Side-chain replacements in a minibinder against the biofilm growth-associated repressor

The starting design was a 73-residue minibinder with three helices, modelled against the biofilm growth-associated repressor from Actinomycetes. Its first helix lay across the target's Q29 and C33, its second followed the target helix bearing V97, A101 and M105, and its third reached the target's L15, M19 and S23. All structures and binding outcomes here were computed, and none was measured.

Target sequence: MPAELPHPDTADLELAAVMHALSDPIRLQLVACLACDEGENCGDLSQNIELHKSTLSHHYRVLREAGITRTTVVGRTRLIRLRYQDLQARFPGLLSVVFRALVDMIEDDEQWDGSAADRAKLLSALKRPVDSRS

Starting design: DESIVISFDDPGDPDDDEFFARLRSLNFLDNPENLAKLKKKIAEELEEIISDQDDEEIKEVIFFFKFFFISSS

Predicted starting complex, target first:
Amino acid sequence: MPAELPHPDTADLELAAVMHALSDPIRLQLVACLACDEGENCGDLSQNIELHKSTLSHHYRVLREAGITRTTVVGRTRLIRLRYQDLQARFPGLLSVVFRALVDMIEDDEQWDGSAADRAKLLSALKRPVDSRS
Amino acid sequence: DESIVISFDDPGDPDDDEFFARLRSLNFLDNPENLAKLKKKIAEELEEIISDQDDEEIKEVIFFFKFFFISSS
């Protein structure tokens, strides 16, 4: 049976908690990747990032408790989704600015060592219009 | 009791591998110079938004971004 883990209501989002959550490079990377998948996929660890399973769980918890994400439990699976429209309603323009800055960094990176497909998917996802997001 | 382990039913799922490959491609943000550059771009964009806003809460966002976001790692 699906259930949501606790997260703050949109009206209760606190600016300091959101800023703290977005100040970490791993959490910025997670947020960018969640934009690609609309929150359908999450993993514990990657083979090329030496992140312990408990470390990723900590980062997702920080994002959820700040109100940046929501987590739905379906059996053994956890679906993590960005709360883009909630953040847009509470702090207009904040996440859009973050995404635009990420686009500039990716476009200016002459030493991109990921796949061309990943680059294109990230740029496409980060450039989506506000009203196409959830 | 507040700790939530995020897991998939199949650790070898190809969709999980693609997600982590994409996450890995963004590891240039682990470089403090790149992170600082990103934070500076964010602060500059927020300042433009504030020039068109009277909202005191948005002004506080940029002040905290400039102070904590740029100077922290």
């Amino acid at each position: 049976m699906p259930a949501e883990l606790p997260h703050p209501d949109t009206a209760d989002l606190e600016l300091a908690a959101v800023m703290h959550a977005l100040s970490d490079p791993i959490r910025l990377q997670l947020v960018a990747c969640l934009a690609c998948d609309e929150g359908e996929n999450c993993g514990d660890l990657s083979q090329n990032i030496e992140l312990h399973k408990s470390t990723l769980s900590h980062h997702y918890r920080v994002l959820r408790e700040a109100g940046i994400t929501r987590t739905t439990v379906v059996g053994r699976t956890r679906l993590i989704r960005l709360r883009y429209q909630d953040l847009q309603a509470r702090f207009p323009g904040l996440l859009s600015v973050v995404f635009r800055a990420l686009v500039d960094m990716i476009e200016d990176d002459e030493q991109w060592d990921g796949s061309a497909a990943d680059r294109a998917k990230l740029l496409s996802a980060l450039k989506r219009p506000v009203d196409s997001r959830s | 009791d507040e700790s939530i382990v995020i897991s998939f039913d199949d650790p070898g799922d190809p969709d999980d591998d693609e997600f982590f490959a994409r996450l890995r491609s963004l590891n240039f943000l682990d470089n403090p110079e790149n992170l600082a550059k990103l934070k500076k771009k964010i602060a500059e964009e927020l300042e433009e938004i504030i020039s068109d806003q009277d909202d005191e809460e948005i002004k506080e966002v940029i002040f905290f971004f400039k102070f904590f976001f740029i100077s922290s790692s």

Each candidate was made from the best design so far, called the parent, and compared with it. Replacements are always in the binder, and the residues they touch are the target's.

The first candidate carried R to K at position 22 and K to P at 41. R22 had formed salt bridges with the target's D37 and D118, and K41 had rested on A101 and D104. Predicted affinity fell steeply, and no reliable pose emerged. Proline lacks a backbone NH for helical hydrogen bonding, so it may have disrupted the second helix.

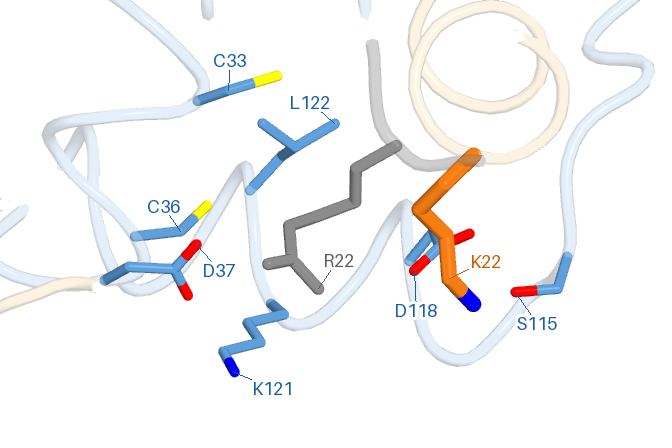
R to K at 22, overlaid on the parent's pose near target C33, D37 and D118, with the old side chain gray, the new one orange and target residues blue. In every panel, a dashed line is a polar contact in that particular model; some don't hold up in repeat predictions, and the text doesn't count them.

Next came I to V at position 6, F to L at 8 and L to F at 23. I6 had lain against the target's C42, Y60, R78 and I80, F8 had grazed C42, and L23 had met Q29, L30 and C33. The calculation disfavored the set and could not place the binder with confidence. Phenylalanine may have been too bulky at 23.

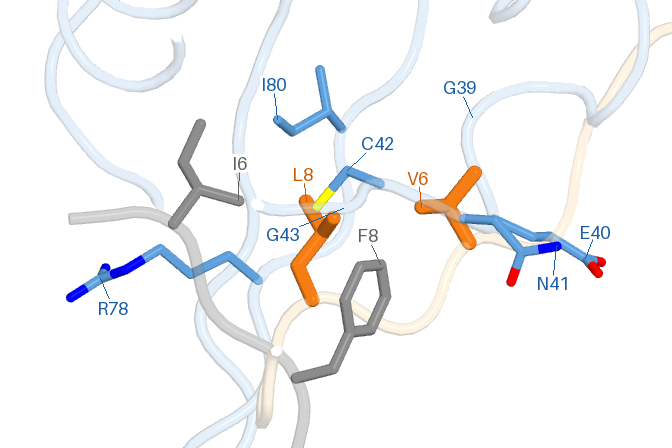
I to V at 6 and F to L at 8, overlaid on the parent's pose near target C42, R78 and I80.

The third candidate combined F to I at position 8, K to H at 39 and E to Y at 57. F8 had brushed the target's C42, K39 had touched S23, and E57 had no consistent partner. Predicted affinity rose sharply, and this became the parent. In a shifted pose, Y57 lay on the target's F91 and P92 and hydrogen-bonded to their backbone, I8 made a backbone hydrogen bond to K53, and H39 made no lasting contact. Tyrosine's ring and hydroxyl plausibly anchored the third helix, although no replacement was tested alone.

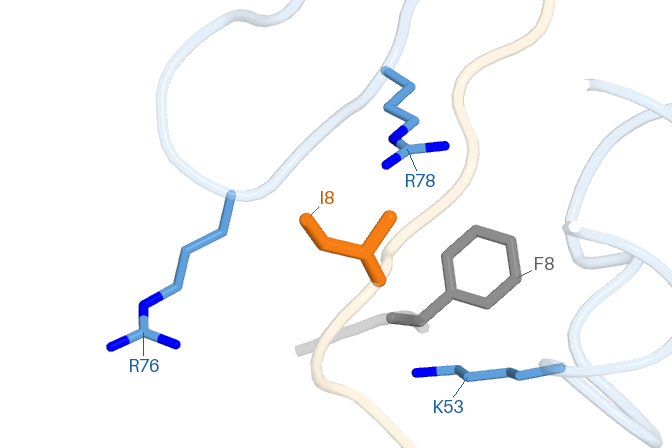
F to I at 8, with the earlier binder overlaid on the new pose, near target K53, R76 and R78.

D to G at position 9 was paired with L to F at 35. D9 had formed a salt bridge with the target's R76, and L35 had sat on P25. The pair was predicted to be strongly deleterious. The binder moved, F35 spread over the target's S23, D24, P25 and L28, and G9 had no partner. The broader contact apparently did not offset the lost charge pair or a looser loop.

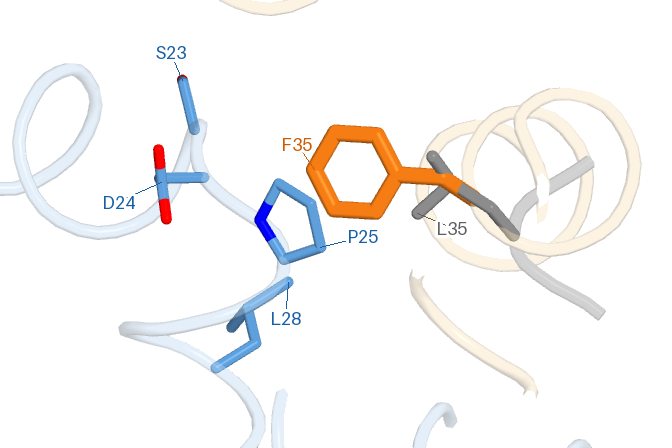
L to F at 35, beside target S23, D24, P25 and L28.

Another candidate had L to M at position 38 and F to Y at 68. L38 had contacted the target's A101 and L102, and F68 had covered A16, M19 and H20. The calculation strongly disfavored it. M38 additionally reached L28 and M105, but Y68 kept only H20, suggesting that a hydroxyl suited the nonpolar patch poorly.

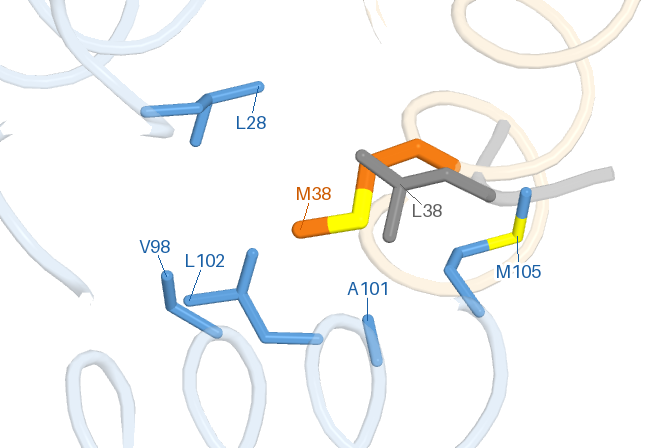
L to M at 38, among target L28, A101, L102 and M105.

R to K at position 22 returned, with L to R at 29. In this parent R22 had paired with the target's D44 and D118, while L29 had nestled against P25, L28, Q29 and M105. Predicted affinity fell. The pose changed, K22 paired with the target's D109 instead, and R29 touched only I26, probably because its charge did not suit the site leucine had filled.

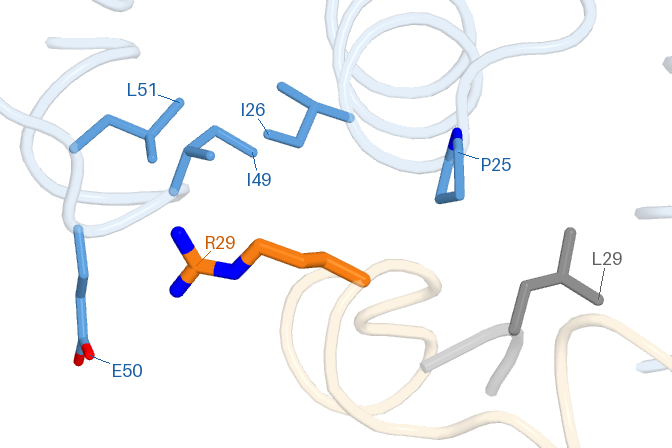
L to R at 29, with the earlier binder overlaid on the new pose, near target P25 and I26.

The seventh candidate carried L to K at position 26, L to E at 38 and F to H at 64. The old residues had touched, respectively, the target's Q29 and C33, A101 and L102, and L15, A16 and M19. Predicted affinity dropped heavily, with no dependable pose. Each helix had received a polar group at a largely nonpolar contact, where shedding water was probably costly.

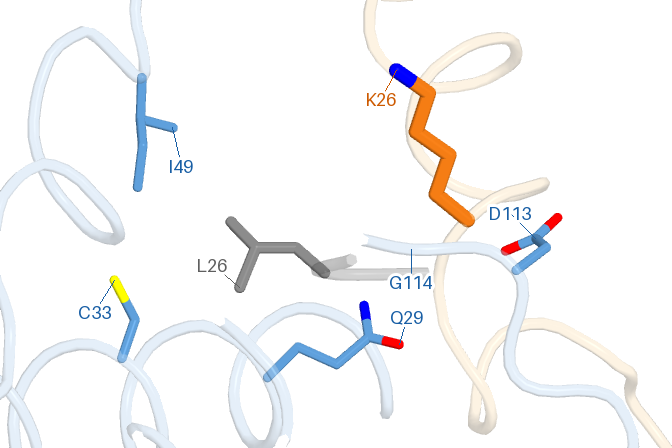
L to K at 26, overlaid on the parent's pose near target Q29 and C33.

Then came E to N at position 2, Y to K at 57 and F to H at 68. E2 had skimmed the target's D37 and E38, Y57 had held F91 and P92, and F68 had covered A16, M19 and H20. The calculation was strongly against this combination. N2 gained a hydrogen bond to the target's G39 backbone, but K57 and H68 both lost contact, consistent with the third helix needing its large, mostly nonpolar rings.

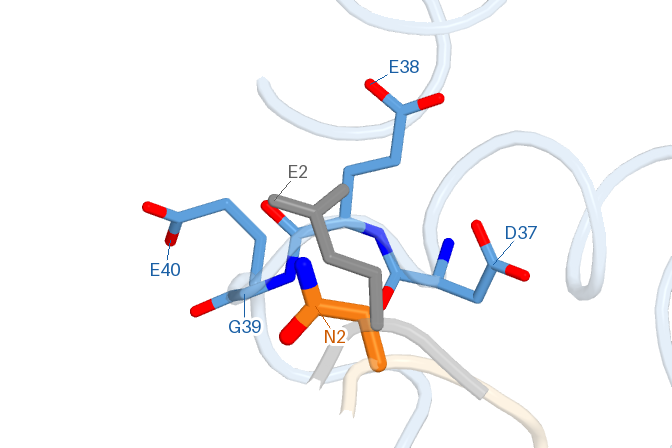
E to N at 2, beside target D37, E38 and G39.

The ninth candidate brought I to L at position 8, F to Y at 28 and L to K at 29. I8 had hydrogen-bonded through its backbone to the target's K53, F28 had met a surface including M105, I106, W112 and L122, and L29 had touched P25, L28, Q29 and M105. The predicted effect was very deleterious. L8 moved to the target's R78, Y28 lost I106, W112 and L122, and K29 only grazed P25. Added polarity likely unseated this end of the first helix.

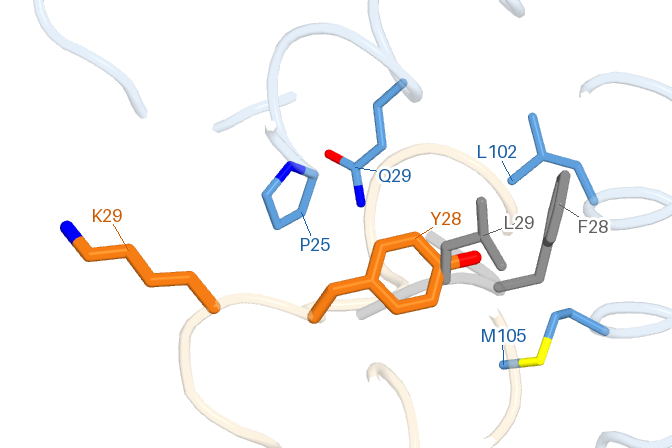
F to Y at 28 and L to K at 29, with the earlier binder overlaid on the new pose, near target P25, Q29, L102 and M105.

E to L at position 2, R to N at 24 and L to V at 46 altered residues with only glancing contacts, to the target's D37 and E38, D113, and V97 respectively. Predicted affinity fell a long way. In the shifted complex L2 brushed D37, N24 met S46 and Q47, and V46 had no partner. These contacts did not explain so large a loss.

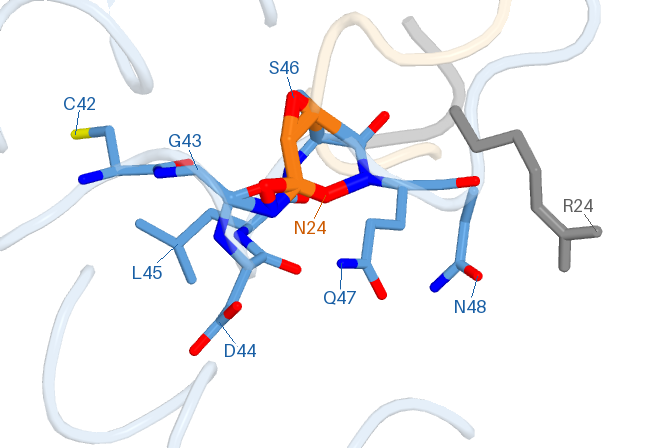
R to N at 24, with the earlier binder overlaid on the new pose, near target S46 and Q47.

Another set comprised N to S at position 34, L to M at 35 and F to L at 64. N34 had touched the target's M105 and hydrogen-bonded to D109, L35 had sat on P25, and F64 had covered L15, A16 and M19. It was heavily disfavored by the calculation. L64 kept its partners and M35 added L28, but S34 lost the hydrogen bond. That loss or the smaller side chain at 64 may have contributed.

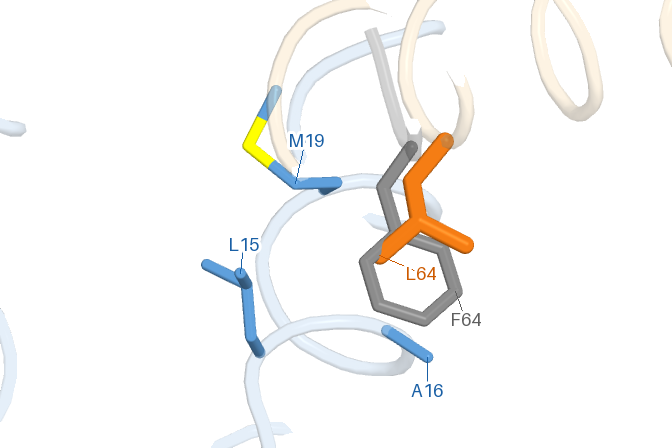
F to L at 64, against target L15, A16 and M19.

The twelfth candidate had N to L at position 27, F to L at 65 and F to A at 69. N27 had lightly touched the target's Q29 and D113, F65 had grazed M19, and F69 had lain on M19, L22 and S23. Predicted affinity fell sharply, and the placement became uncertain. Removing two rings probably stripped nonpolar surface from the third helix.

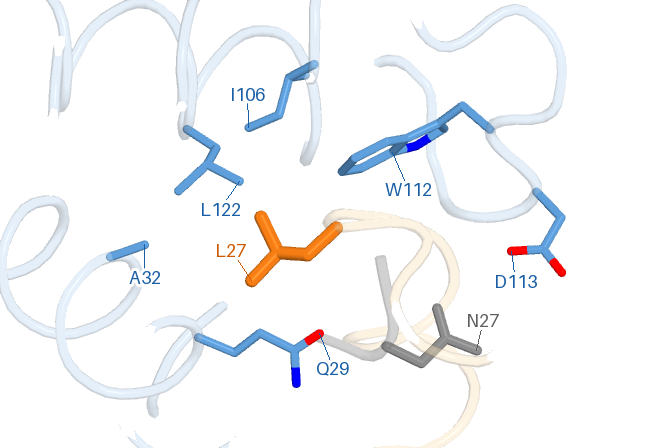
N to L at 27, overlaid on the parent's pose near target Q29 and D113.

S to N at position 7 accompanied F to K at 64. S7 had brushed the target's K53 and R76, and F64 had covered L15, A16 and M19. The pair was predicted to be deleterious. Neither new residue held a contact, and lysine presumably made a poor match for that hydrophobic patch.

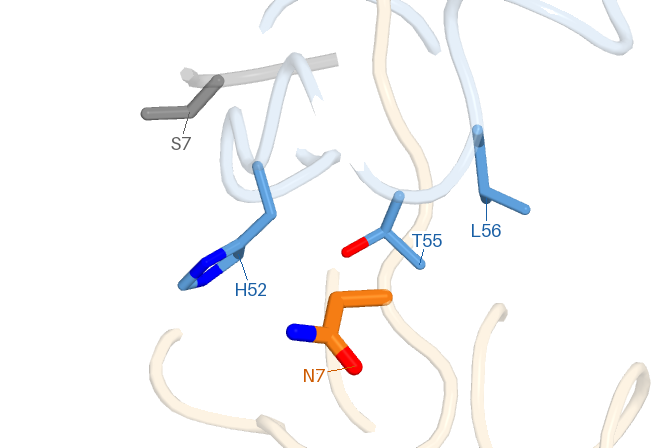
S to N at 7, with the earlier binder overlaid on the new pose, near target H52, T55 and L56.

F to K at position 64 was also tried with N to K at 34 and E to P at 56. Besides F64's patch, this involved N34's contacts with the target's M105 and D109, while E56 had no regular partner. Predicted affinity fell steeply. K34 formed a salt bridge with D109, but K64 again made no contact, and P56 may have distorted the third helix.

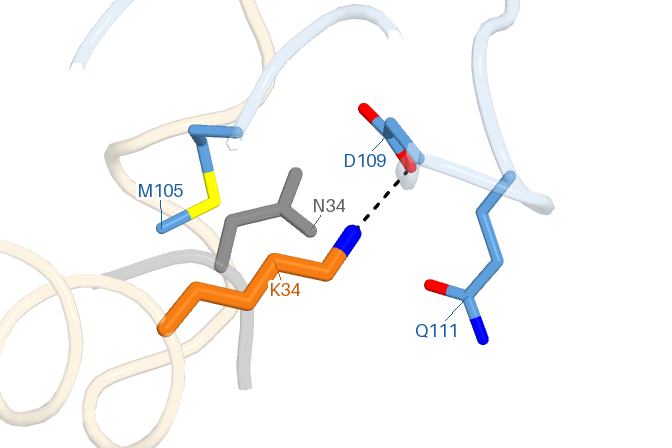
N to K at 34, beside target M105, D109 and Q111.

The fifteenth candidate carried S to E at position 3 and E to Y at 45. S3 had touched the target's R81, and E45 had rested on V97 and formed a salt bridge with R100. The calculation favored it, and it became the parent. The pose adjusted, E3 had no steady partner, and Y45 lay across the target's V97, R100, A101 and D104, hydrogen-bonding to D104. The ring and hydroxyl likely outweighed the lost salt bridge, though the two replacements were never separated.

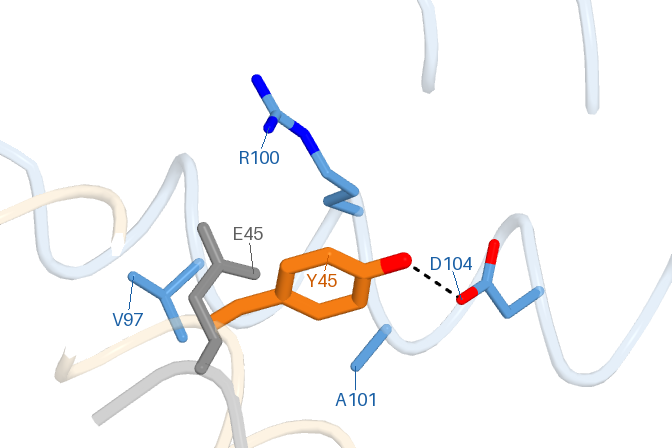
E to Y at 45, against target V97, R100, A101 and D104.

Next were L to N at position 26, L to F at 46 and F to M at 68. L26 had now been sitting among the target's Q29, I106, W112 and L122, L46 on V97, and F68 on A16, M19 and H20. Predicted affinity dropped greatly, and no trustworthy pose was found. Asparagine, like lysine earlier, probably suited the nonpolar surroundings of 26 badly.

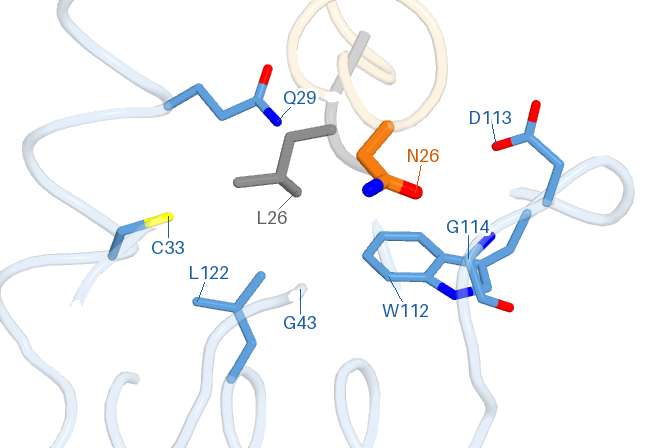
L to N at 26, overlaid on the parent's pose near target Q29, W112 and L122.

L to W at position 38 came with K to Q at 41. L38 had touched the target's A101, L102 and M105, and K41 had formed salt bridges with D104 and D108. The calculation strongly disfavored the pair. W38 additionally reached L28 and V98, while Q41 stayed by A101 and D104 without the salt bridges. Lost charge pairing, excess bulk or both could have been responsible.

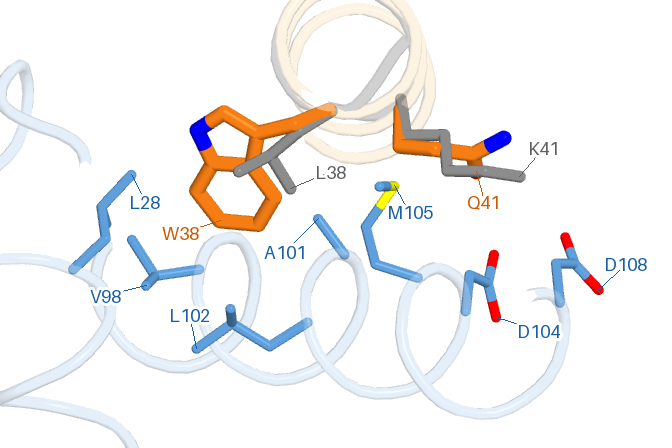
L to W at 38 and K to Q at 41, near target A101, L102, D104, M105 and D108.

A further candidate had P to T at position 11, R to N at 22 and F to Y at 69. P11 had no stable contact, R22 had stretched along the target's C33, C36 and L122 and paired with D118, and F69 had lain on M19, L22 and S23. The set was predicted to be highly deleterious. T11 and Y69 held no contacts, and N22 only grazed C33 and D118. Arginine's reach and charge, and the plain ring at 69, were probably both missed.

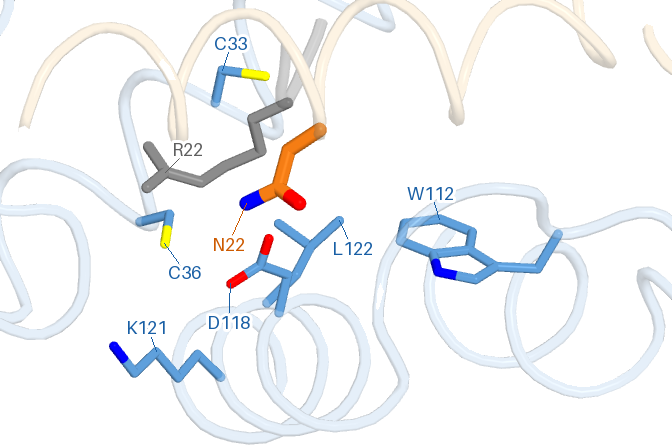
R to N at 22, near target C33, C36, D118 and L122.

D to L at position 16 was combined with L to A at 46. D16 had skimmed the target's N48 and I49, and L46 had rested on V97. Predicted affinity fell markedly. L16 found no partner and A46 still touched V97, so the local contacts explained little, although in the shifted pose the binder's F19 and R22 both left the target's C33.

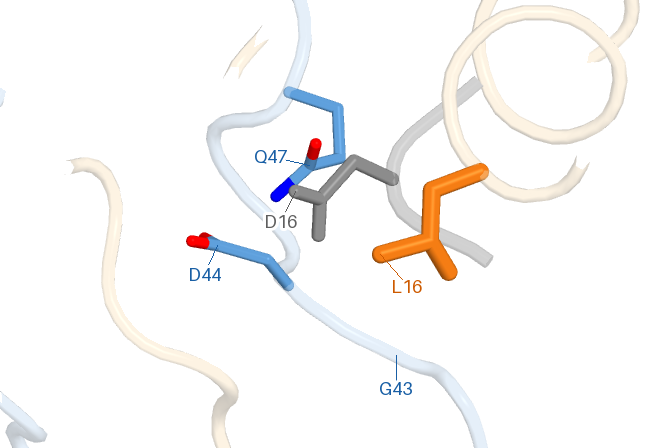
D to L at 16, with the earlier binder overlaid on the new pose, near target G43, D44 and Q47.

The best design was therefore the fifteenth candidate, with E3, I8, H39, Y45 and Y57 as its replacements. Its modelled interface was confident, and its predicted affinity was far above that of the start.

Final design: DEEIVISIDDPGDPDDDEFFARLRSLNFLDNPENLAKLHKKIAEYLEEIISDQDDEYIKEVIFFFKFFFISSS

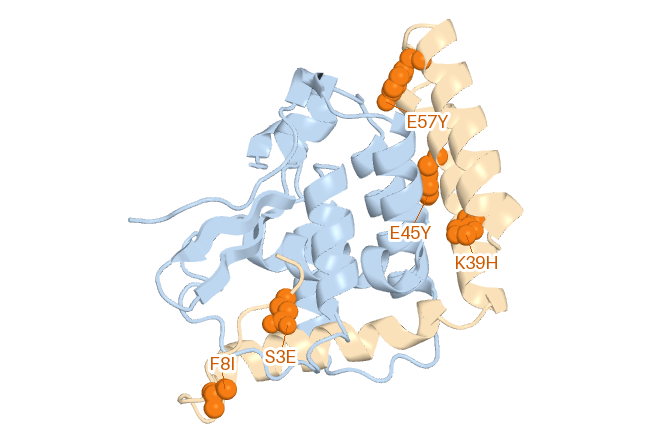
The whole final complex, with the target pale blue, the binder pale orange and side chains that differ from the start as orange spheres.

For this target, the predictions favored nonpolar contact along all three helices, with polar groups where they had partners. On the binder's first helix, that meant L23, L26, F28 and L29 against the target surface formed by Q29, C33, M105, I106 and W112, with a long, positive R22 reaching the target's D118. On the second, it meant leucines at 35, 38 and 46, a positive K41 for the target's D104 and D108, and Y45 over V97 to D104. On the third, it meant Y57 on the target's F91 and P92, and phenylalanines at 64, 68 and 69 over the patch from L15 to S23.

The calculation disfavored candidates with charged or polar groups at 26, 29, 38 or 64, hydroxyls added to the rings at 28, 68 or 69, or prolines within helices. Extra contacts from bulkier residues at 35 and 38 came with no predicted gain. Because replacements always came in groups, these preferences remained inferences about individual positions.